Shaping a nanobody against a fibronectin type III domain-containing protein

A phenylalanine on a loop offers a binder a flat, greasy surface at this site, beside strands bearing arginines, a tryptophan and a tyrosine. The target is a fibronectin type III domain-containing protein from Ignavibacteriota, possibly a single domain of it. All structures and outcomes here come from a structural model, so they are plausible but untested by experiment.

Target sequence: MSTIPAYMQLRRSPRTLLLIVLLLPISCSVNPFDQNQVPVIGIQQEGELMINWTPGGARDVRVLKGRVDPKDSKQTRPPSQNVMWSIGMQEKPVSSPVTYGEKQEGTWSSEAKPLVSGETYTVYVLRDDPKGSGDGFTNTRNVYEAVAVFVMR

Starting nanobody: DVQLVESGGGSVQAGGSLRLSCAASGRTFSIRAMAWFRQAPGKEREFVVAISRSSGRTSYADSVKGRFTISVDNAKDTVYLQMNSLKPEDTAVYYCAATSILTRRPFLYEYWGLGTQVTVSS

Predicted structure:
Amino acid sequence: MSTIPAYMQLRRSPRTLLLIVLLLPISCSVNPFDQNQVPVIGIQQEGELMINWTPGGARDVRVLKGRVDPKDSKQTRPPSQNVMWSIGMQEKPVSSPVTYGEKQEGTWSSEAKPLVSGETYTVYVLRDDPKGSGDGFTNTRNVYEAVAVFVMR
Amino acid sequence: DVQLVESGGGSVQAGGSLRLSCAASGRTFSIRAMAWFRQAPGKEREFVVAISRSSGRTSYADSVKGRFTISVDNAKDTVYLQMNSLKPEDTAVYYCAATSILTRRPFLYEYWGLGTQVTVSS
Repeated sequence: MSTIPAYMQLRRSPRTLLLIVLLLPISCSVNPFDQNQVPVIGIQQEGELMINWTPGGARDVRVLKGRVDPKDSKQTRPPSQNVMWSIGMQEKPVSSPVTYGEKQEGTWSSEAKPLVSGETYTVYVLRDDPKGSGDGFTNTRNVYEAVAVFVMR
Repeated sequence: DVQLVESGGGSVQAGGSLRLSCAASGRTFSIRAMAWFRQAPGKEREFVVAISRSSGRTSYADSVKGRFTISVDNAKDTVYLQMNSLKPEDTAVYYCAATSILTRRPFLYEYWGLGTQVTVSS
């Protein structure tokens, strides 16, 4: 009996299954999506803009101009000029919290552009899939991401 | 800023081959990944292949694995896509893209070319 989800069966060479287990020697199951890995974002503006999230570290944190929804298919690509600041993993994940424009050891960051009081921005946080491997690219496994929209004070 | 220019698109019959090029210029130091995406009429843009600039690791969509090969010429800041055994379903506009993160998601690619048409006739 196969434990392969229907998605995995559609991505493998067709084989009619009744089978038995002919079974392939290695499990092909996709790791189930774990809602607890989706980041929960907090934003504080008491002094400098501070961004925090839980759980864990991030592969990518961005501040984008305007209201952005990464799951809206009509917003599949923000222009580069709409990225106000980004910080991303190199040797180390980005540690929460971050202050806008902060640099962290083992990460890469862009030059932070000035934010304008009264304007709307979106924070985007992408976490690694803790069970990810393979080619080192995101989206080969589950995607754990979130956004938070704020108005700059 | 980074500009990406694709070339090499065209029309071929099924079973044929094409080689696409993407020349990057400008401030390319921050680019960690370069990729090819494609979009057929009426469909969403989909990932084809990416290459890590730092490690040379590649990531291929299942639909092209074994038929397409990405390579890079670092001296020219150019990536190539060799497309073999082309099928009518490979017909699309092919876009070169670049970003500072290793990802298959088009949302995270910061720089995009204007695209080059590939048409595969049956």

Numbering runs sequentially along each chain, without an antibody scheme. The nanobody's CDR3 loop, including residues 99 to 111, supplies most of the starting interface, with help from CDR1 and CDR2. Each round makes substitutions in the best design so far and is compared with it.

Round 1: what happens with Arg57→Gln and Ser59→Lys in CDR2, and Arg104→Lys in CDR3?

Prediction: the design ranks about the same and is not kept. Binder residues 57 and 59 lose their hydrogen bonds to target Asp135, and residue 104 leaves target Asn139. Since nothing lasting replaces these contacts, they seem dispensable.

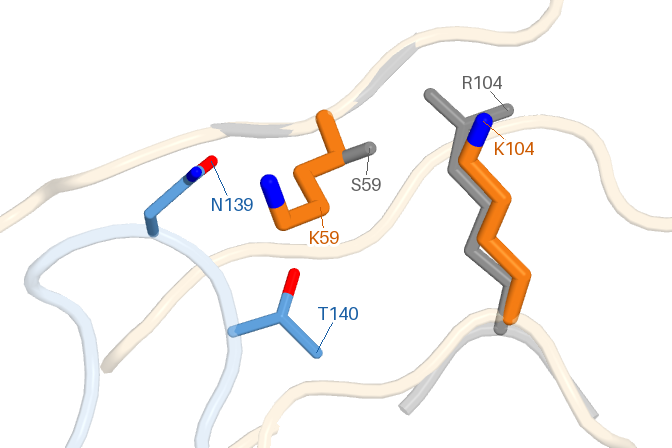
Arg104→Lys and Ser59→Lys near target Asn139 and Thr140, the old binder overlaid on the new pose, with old side chains gray, new ones orange and target residues blue. Throughout, dashed lines are the polar contacts of just the one model drawn; the text counts only contacts that most of the models share.

Round 2: how do Ser59→Phe, Thr103→Val and Tyr111→Phe fare?

Prediction: computed affinity is essentially level, so the starting design stays. Binder Phe59 rests against target Phe137, but the removed hydroxyls take with them hydrogen bonds to target Asp135 and Thr138 and contact with target Ser80. Gains and losses may cancel.

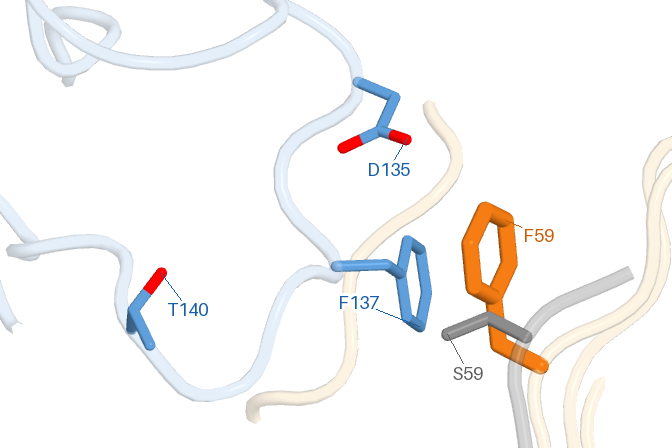
Ser59→Phe beside target Asp135, Phe137 and Thr140.

Round 3: what follows from Ser59→Gly, Arg104→Leu and Leu108→Tyr?

Prediction: the design ranks far worse, and no reliable complex emerges. Binder Leu108 lies against target Tyr124 while its backbone bonds to target Arg62. A bulky ring might crowd that spot, though the other substitutions could also be responsible.

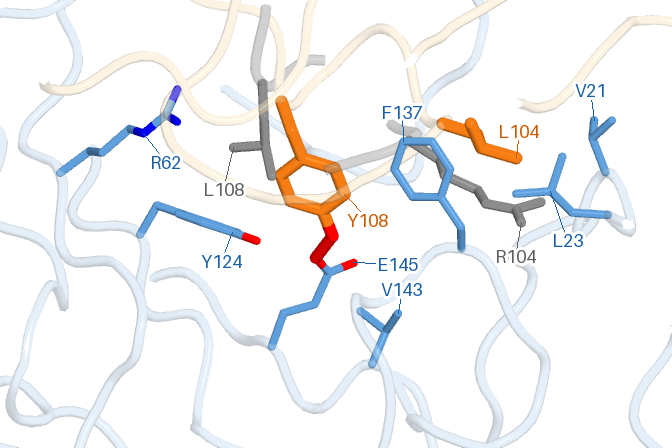
Leu108→Tyr and Arg104→Leu, with target residues including Arg62, Tyr124 and Phe137.

Round 4: what does Thr99→Arg do alone?

Prediction: it is computed to be highly unfavorable, leaving the binder's placement uncertain. Binder Thr99 only grazes target Arg62, and a long, positive side chain there probably brings both crowding and repulsion.

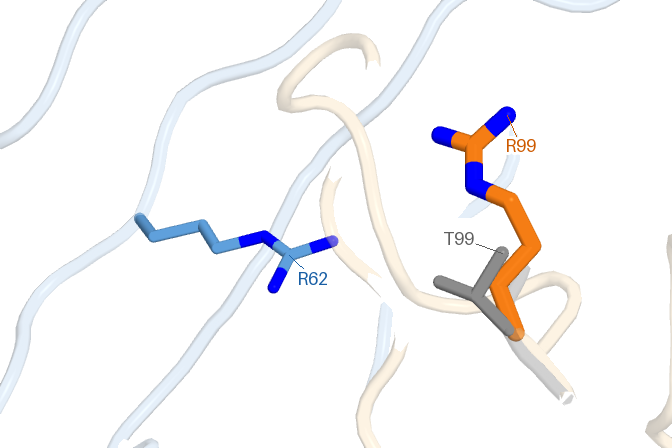
Thr99→Arg near target Arg62, overlaid on the earlier design's pose.

Round 5: what about Ile101→Val, Arg104→Ser and Pro106→Ala?

Prediction: binding is predicted to strengthen greatly, and this becomes the best design so far. Binder Val101 keeps isoleucine's contacts with target Arg59 and Asp60, residue 104 moves from target Asn139 to Phe137, and Ala106 brushes target Arg77, where proline had no lasting partner. Binder Thr99 now hydrogen-bonds to target Arg62, and the Ser100 backbone to target Gln90. Trimming may let CDR3 settle closer, but no single substitution can take the credit.

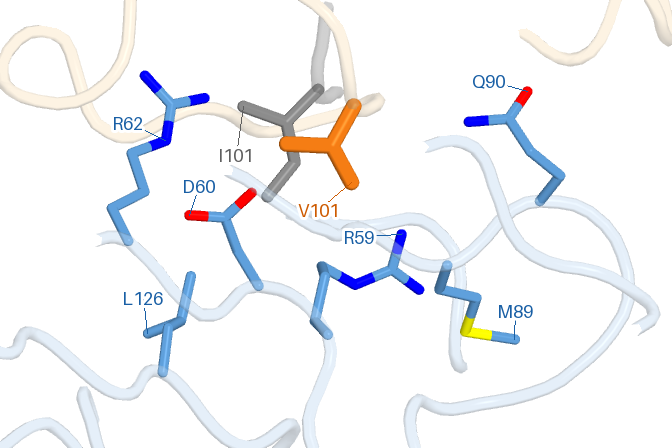
Ile101→Val among target Arg59, Asp60, Arg62 and Met89.

Round 6: how does Ser104→Met compare?

Prediction: it ranks much worse, and serine stays. Methionine still touches target Phe137, but the backbone bonds from binder Ser100 to target Gln90 and binder Leu102 to target Arg59 disappear. A long side chain here may unseat the loop.

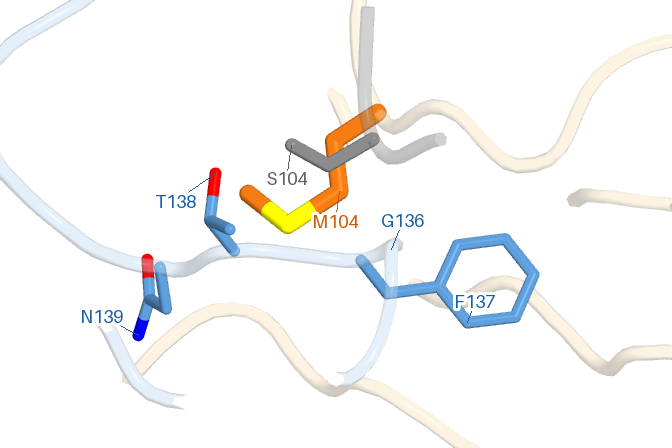
Ser104→Met beside target Gly136, Phe137, Thr138 and Asn139.

Round 7: what is the effect of Leu102→Gln?

Prediction: it is expected to impair binding and is dropped. Glutamine preserves the backbone bond to target Arg59, touches target Phe137 and bonds to the target Asp135 backbone, while binder Arg32 leaves target Trp108. The added contacts do not explain the decline; the cost of taking an amide out of water might.

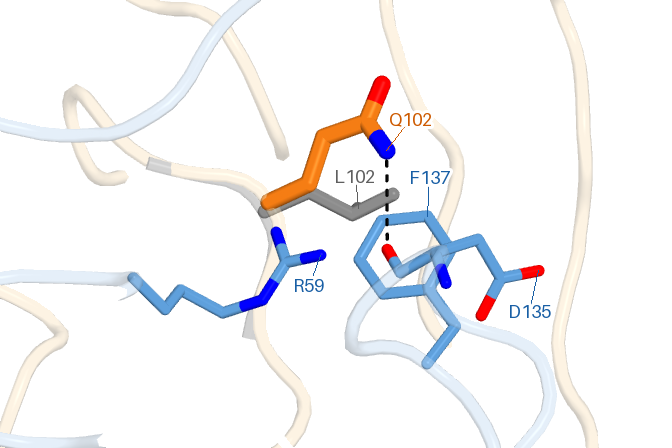
Leu102→Gln with target Arg59, Asp135 and Phe137.

Round 8: where do Phe29→Ser in CDR1, Leu102→Gly and Ser104→Arg lead?

Prediction: predicted affinity is much lower. The binder shifts, residue 29 loses its faint contact with target Trp108, Gly102 no longer bonds to target Arg59, and Arg104 lies against target Thr140 instead of Phe137. Flexible glycine and long arginine could both disturb the loop.

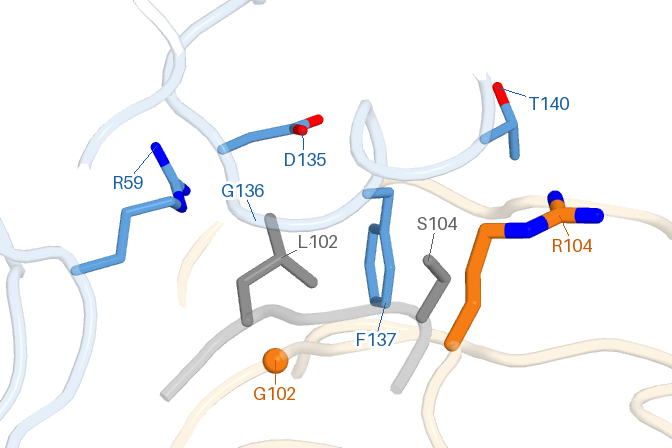
Leu102→Gly and Ser104→Arg near target Arg59, Phe137 and Thr140.

Round 9: what comes of Leu108→Ile?

Prediction: this substitution is predicted to improve binding and is carried forward. Like leucine, isoleucine nestles against target Asp60, Arg62 and Tyr124, with a backbone bond to Arg62. Binder Ser100 gains a hydrogen bond to that arginine too. Branching nearer the backbone may steady the loop.

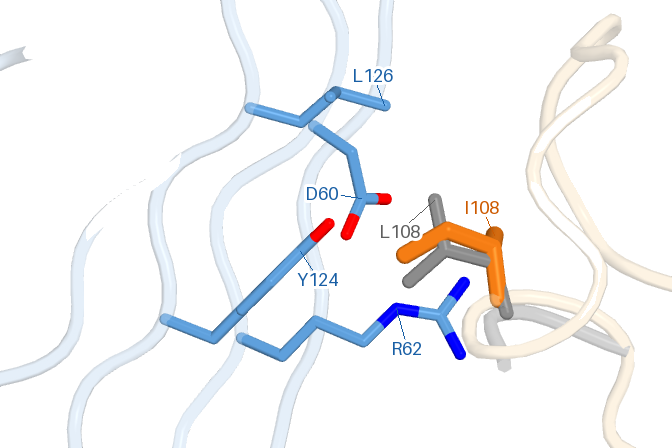
Leu108→Ile against target Asp60, Arg62, Tyr124 and Leu126.

Round 10: how do Ser100→Asp, Val101→Gln and Phe107→Gln perform?

Prediction: together they are computed to be very unfavorable, with no trustworthy pose. Binder Val101 fits against target Arg59, Asp60, Gly88 and Met89, and binder Phe107 covers target Leu64, Val68, Pro70 and Tyr124. Glutamine probably suits neither spot, and Asp100 puts a charge beside target Trp108.

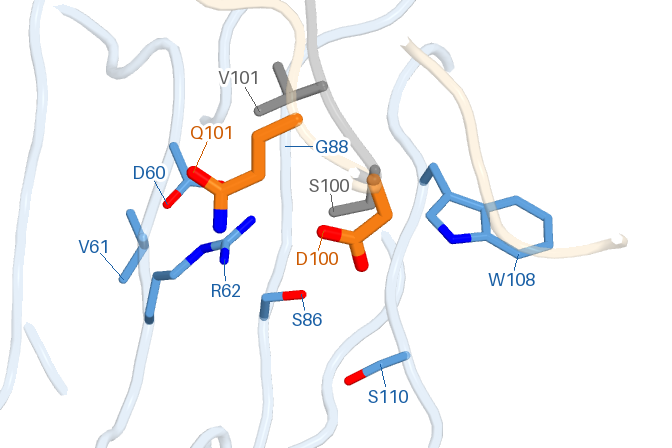
Val101→Gln and Ser100→Asp near target Asp60, Arg62 and Trp108, overlaid on the earlier pose.

Round 11: what results from Ser54→Thr, Thr99→Ile and Val101→Ser?

Prediction: the variant ranks far worse and cannot be placed with confidence. Binder Ser54 is peripheral, only skimming target Gln90. Likelier causes are that Ile99 cannot make threonine's hydrogen bond to target Arg62 and that Ser101 offers less nonpolar surface than valine.

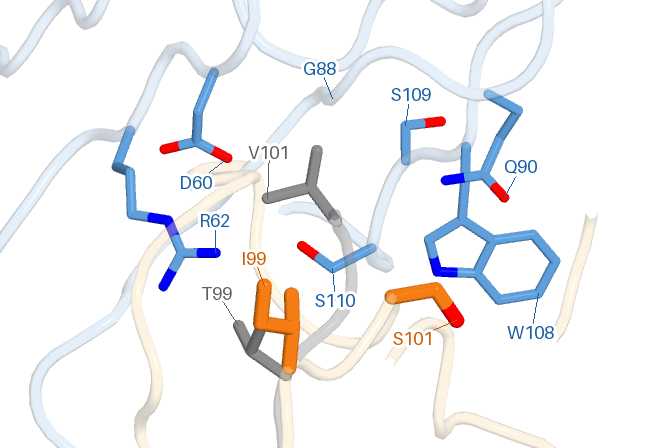
Val101→Ser and Thr99→Ile near target Asp60, Arg62 and Gly88, overlaid on the earlier pose.

Round 12: what happens with Arg105→Ser, Tyr109→Gly and Tyr111→Val?

Prediction: modelled binding weakens sharply, and the pose is uncertain. Binder Arg105 forms a salt bridge with target Glu145 and bonds to the target Pro70 backbone, a span serine cannot cover. Removing the tyrosines near target Arg77 and Ser80 may add to the loss.

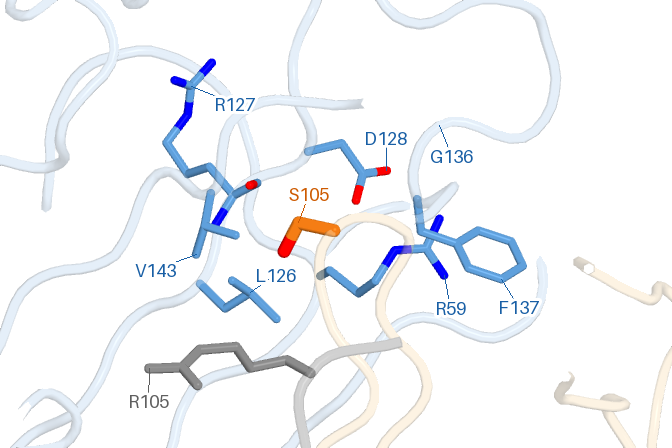
Arg105→Ser with target residues including Leu126, Phe137 and Val143, overlaid on the earlier pose.

Round 13: how do Phe29→Ile, Ile108→Val and Glu110→Gln fare?

Prediction: predicted affinity falls a long way. Binder Val108 keeps its backbone bond but loses isoleucine's packing, and neutral Gln110 trades the salt bridge with target Arg62 for a hydrogen bond to target Ser86. The binder moves, with Ile29 brushing target Gln90 and binder Arg32 approaching the similarly charged target Arg59. A loosened hold around target Arg62 may be responsible.

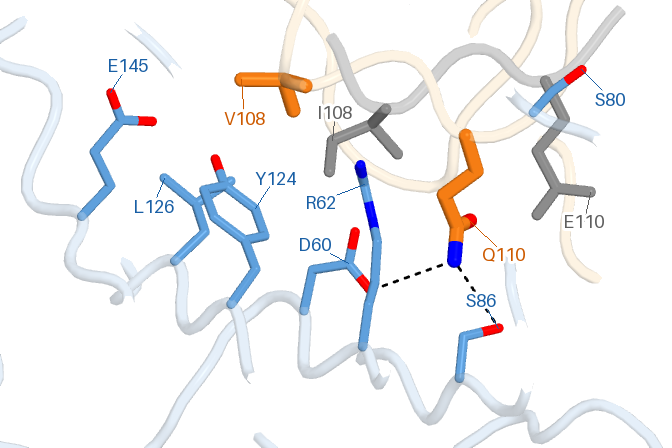
Glu110→Gln and Ile108→Val around target Asp60, Arg62, Ser86 and Tyr124.

Round 14: what about Ser30→Val, Arg105→Lys and Phe107→His?

Prediction: the set ranks far worse, without a dependable complex. Lysine keeps the charge but may not reach both target Glu145 and Pro70, and histidine is more polar than the patch around target Val68 seems to favor. Valine also adds bulk where binder Ser30 meets target Trp108.

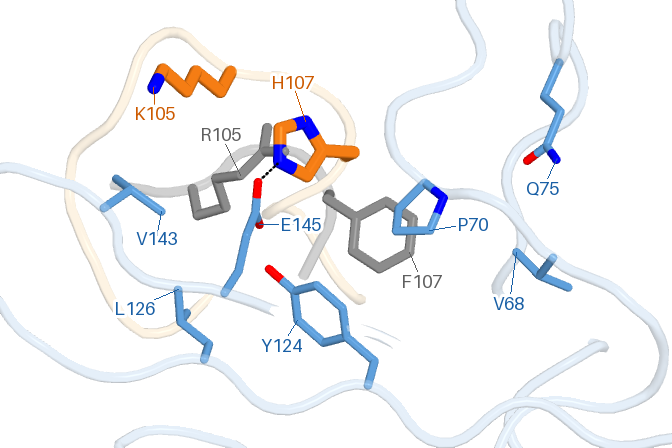
Phe107→His and Arg105→Lys near target Val68, Pro70, Tyr124 and Glu145.

Round 15: what follows from Ser59→Pro, Leu102→Arg and Ile108→Leu?

Prediction: they are expected to impair binding severely. Binder Pro59 and Leu108 keep their predecessors' partners, although leucine undoes the gain of round 9. Binder Arg102 loses the backbone bond to target Arg59 and puts a positive charge beside it, suggesting repulsion.

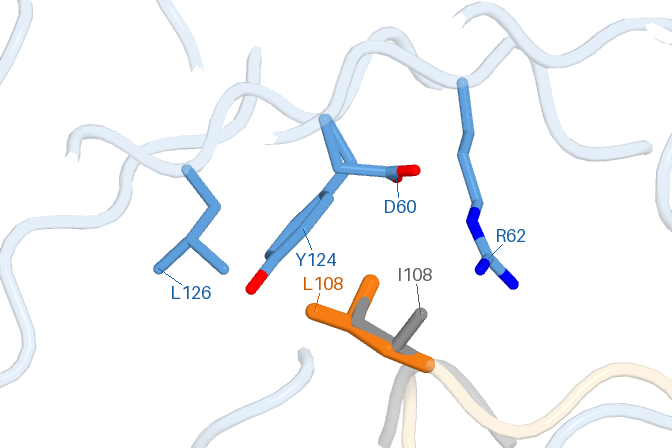
Ile108→Leu against target Asp60, Arg62, Tyr124 and Leu126.

Round 16: how do Ser100→Asp, Tyr109→Phe and Tyr111→Arg compare?

Prediction: the combination is computed to be strongly unfavorable, and no convincing pose appears. Aspartate might seem a good partner for target Arg62, but binder Ser100 already bonds to it from a spot against target Trp108 that may not accommodate a charge. Both Asp100 variants do poorly, though each carries other substitutions, here near target Arg77 and Ser80.

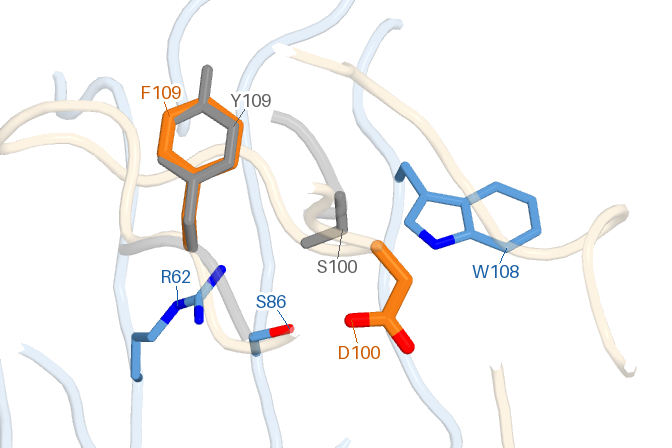
Ser100→Asp and Tyr109→Phe with target Arg62, Ser86 and Trp108, overlaid on the earlier pose.

Round 17: what comes of Phe29→His, Thr103→Ser and Phe107→Ile?

Prediction: modelled affinity is far lower, and the binder's position is unresolved. Binder Phe29 and Thr103 touch the target only lightly, so suspicion falls on residue 107. Isoleucine is nonpolar but lacks the broad ring that spans target Leu64, Val68, Pro70 and Tyr124.

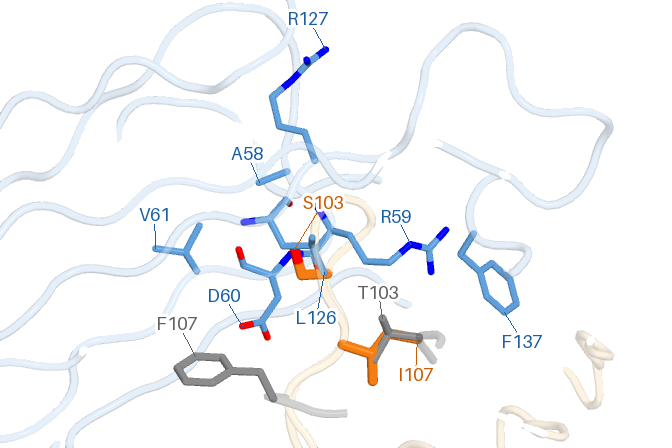
Phe107→Ile and Thr103→Ser with target residues including Arg59, Leu126 and Phe137, overlaid on the earlier pose.

The best design overall is that of round 9, carrying Ile101→Val, Arg104→Ser, Pro106→Ala and Leu108→Ile. It ranks far better than the start, and its interface is modelled with confidence.

Final sequence: DVQLVESGGGSVQAGGSLRLSCAASGRTFSIRAMAWFRQAPGKEREFVVAISRSSGRTSYADSVKGRFTISVDNAKDTVYLQMNSLKPEDTAVYYCAATSVLTSRAFIYEYWGLGTQVTVSS

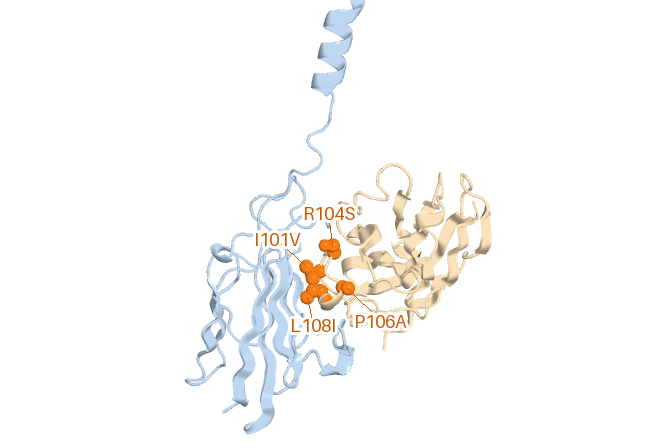
The whole final complex, with the target pale blue, the binder pale orange and side chains that differ from the start as orange spheres.

The predictions favor a CDR3 that surrounds target Arg62, with small hydroxyl side chains at binder positions 99 and 100, isoleucine at 108 and an acid at 110. They favor compact, nonpolar Val101 against target Arg59 and Asp60, Leu102 beside target Phe137, and a small residue at 104. Phe107 covers the target's nonpolar patch, with Arg105 reaching target Glu145. Support is firmest at 99, 102, 104 and 108, which are tested singly, while the CDR2 bonds to target Asp135 appear optional.

The predictions argue against positive charge near target Arg59 or Arg62, long side chains at binder position 104 and, more tentatively, polar replacements at 101 or loss of the ring at 107.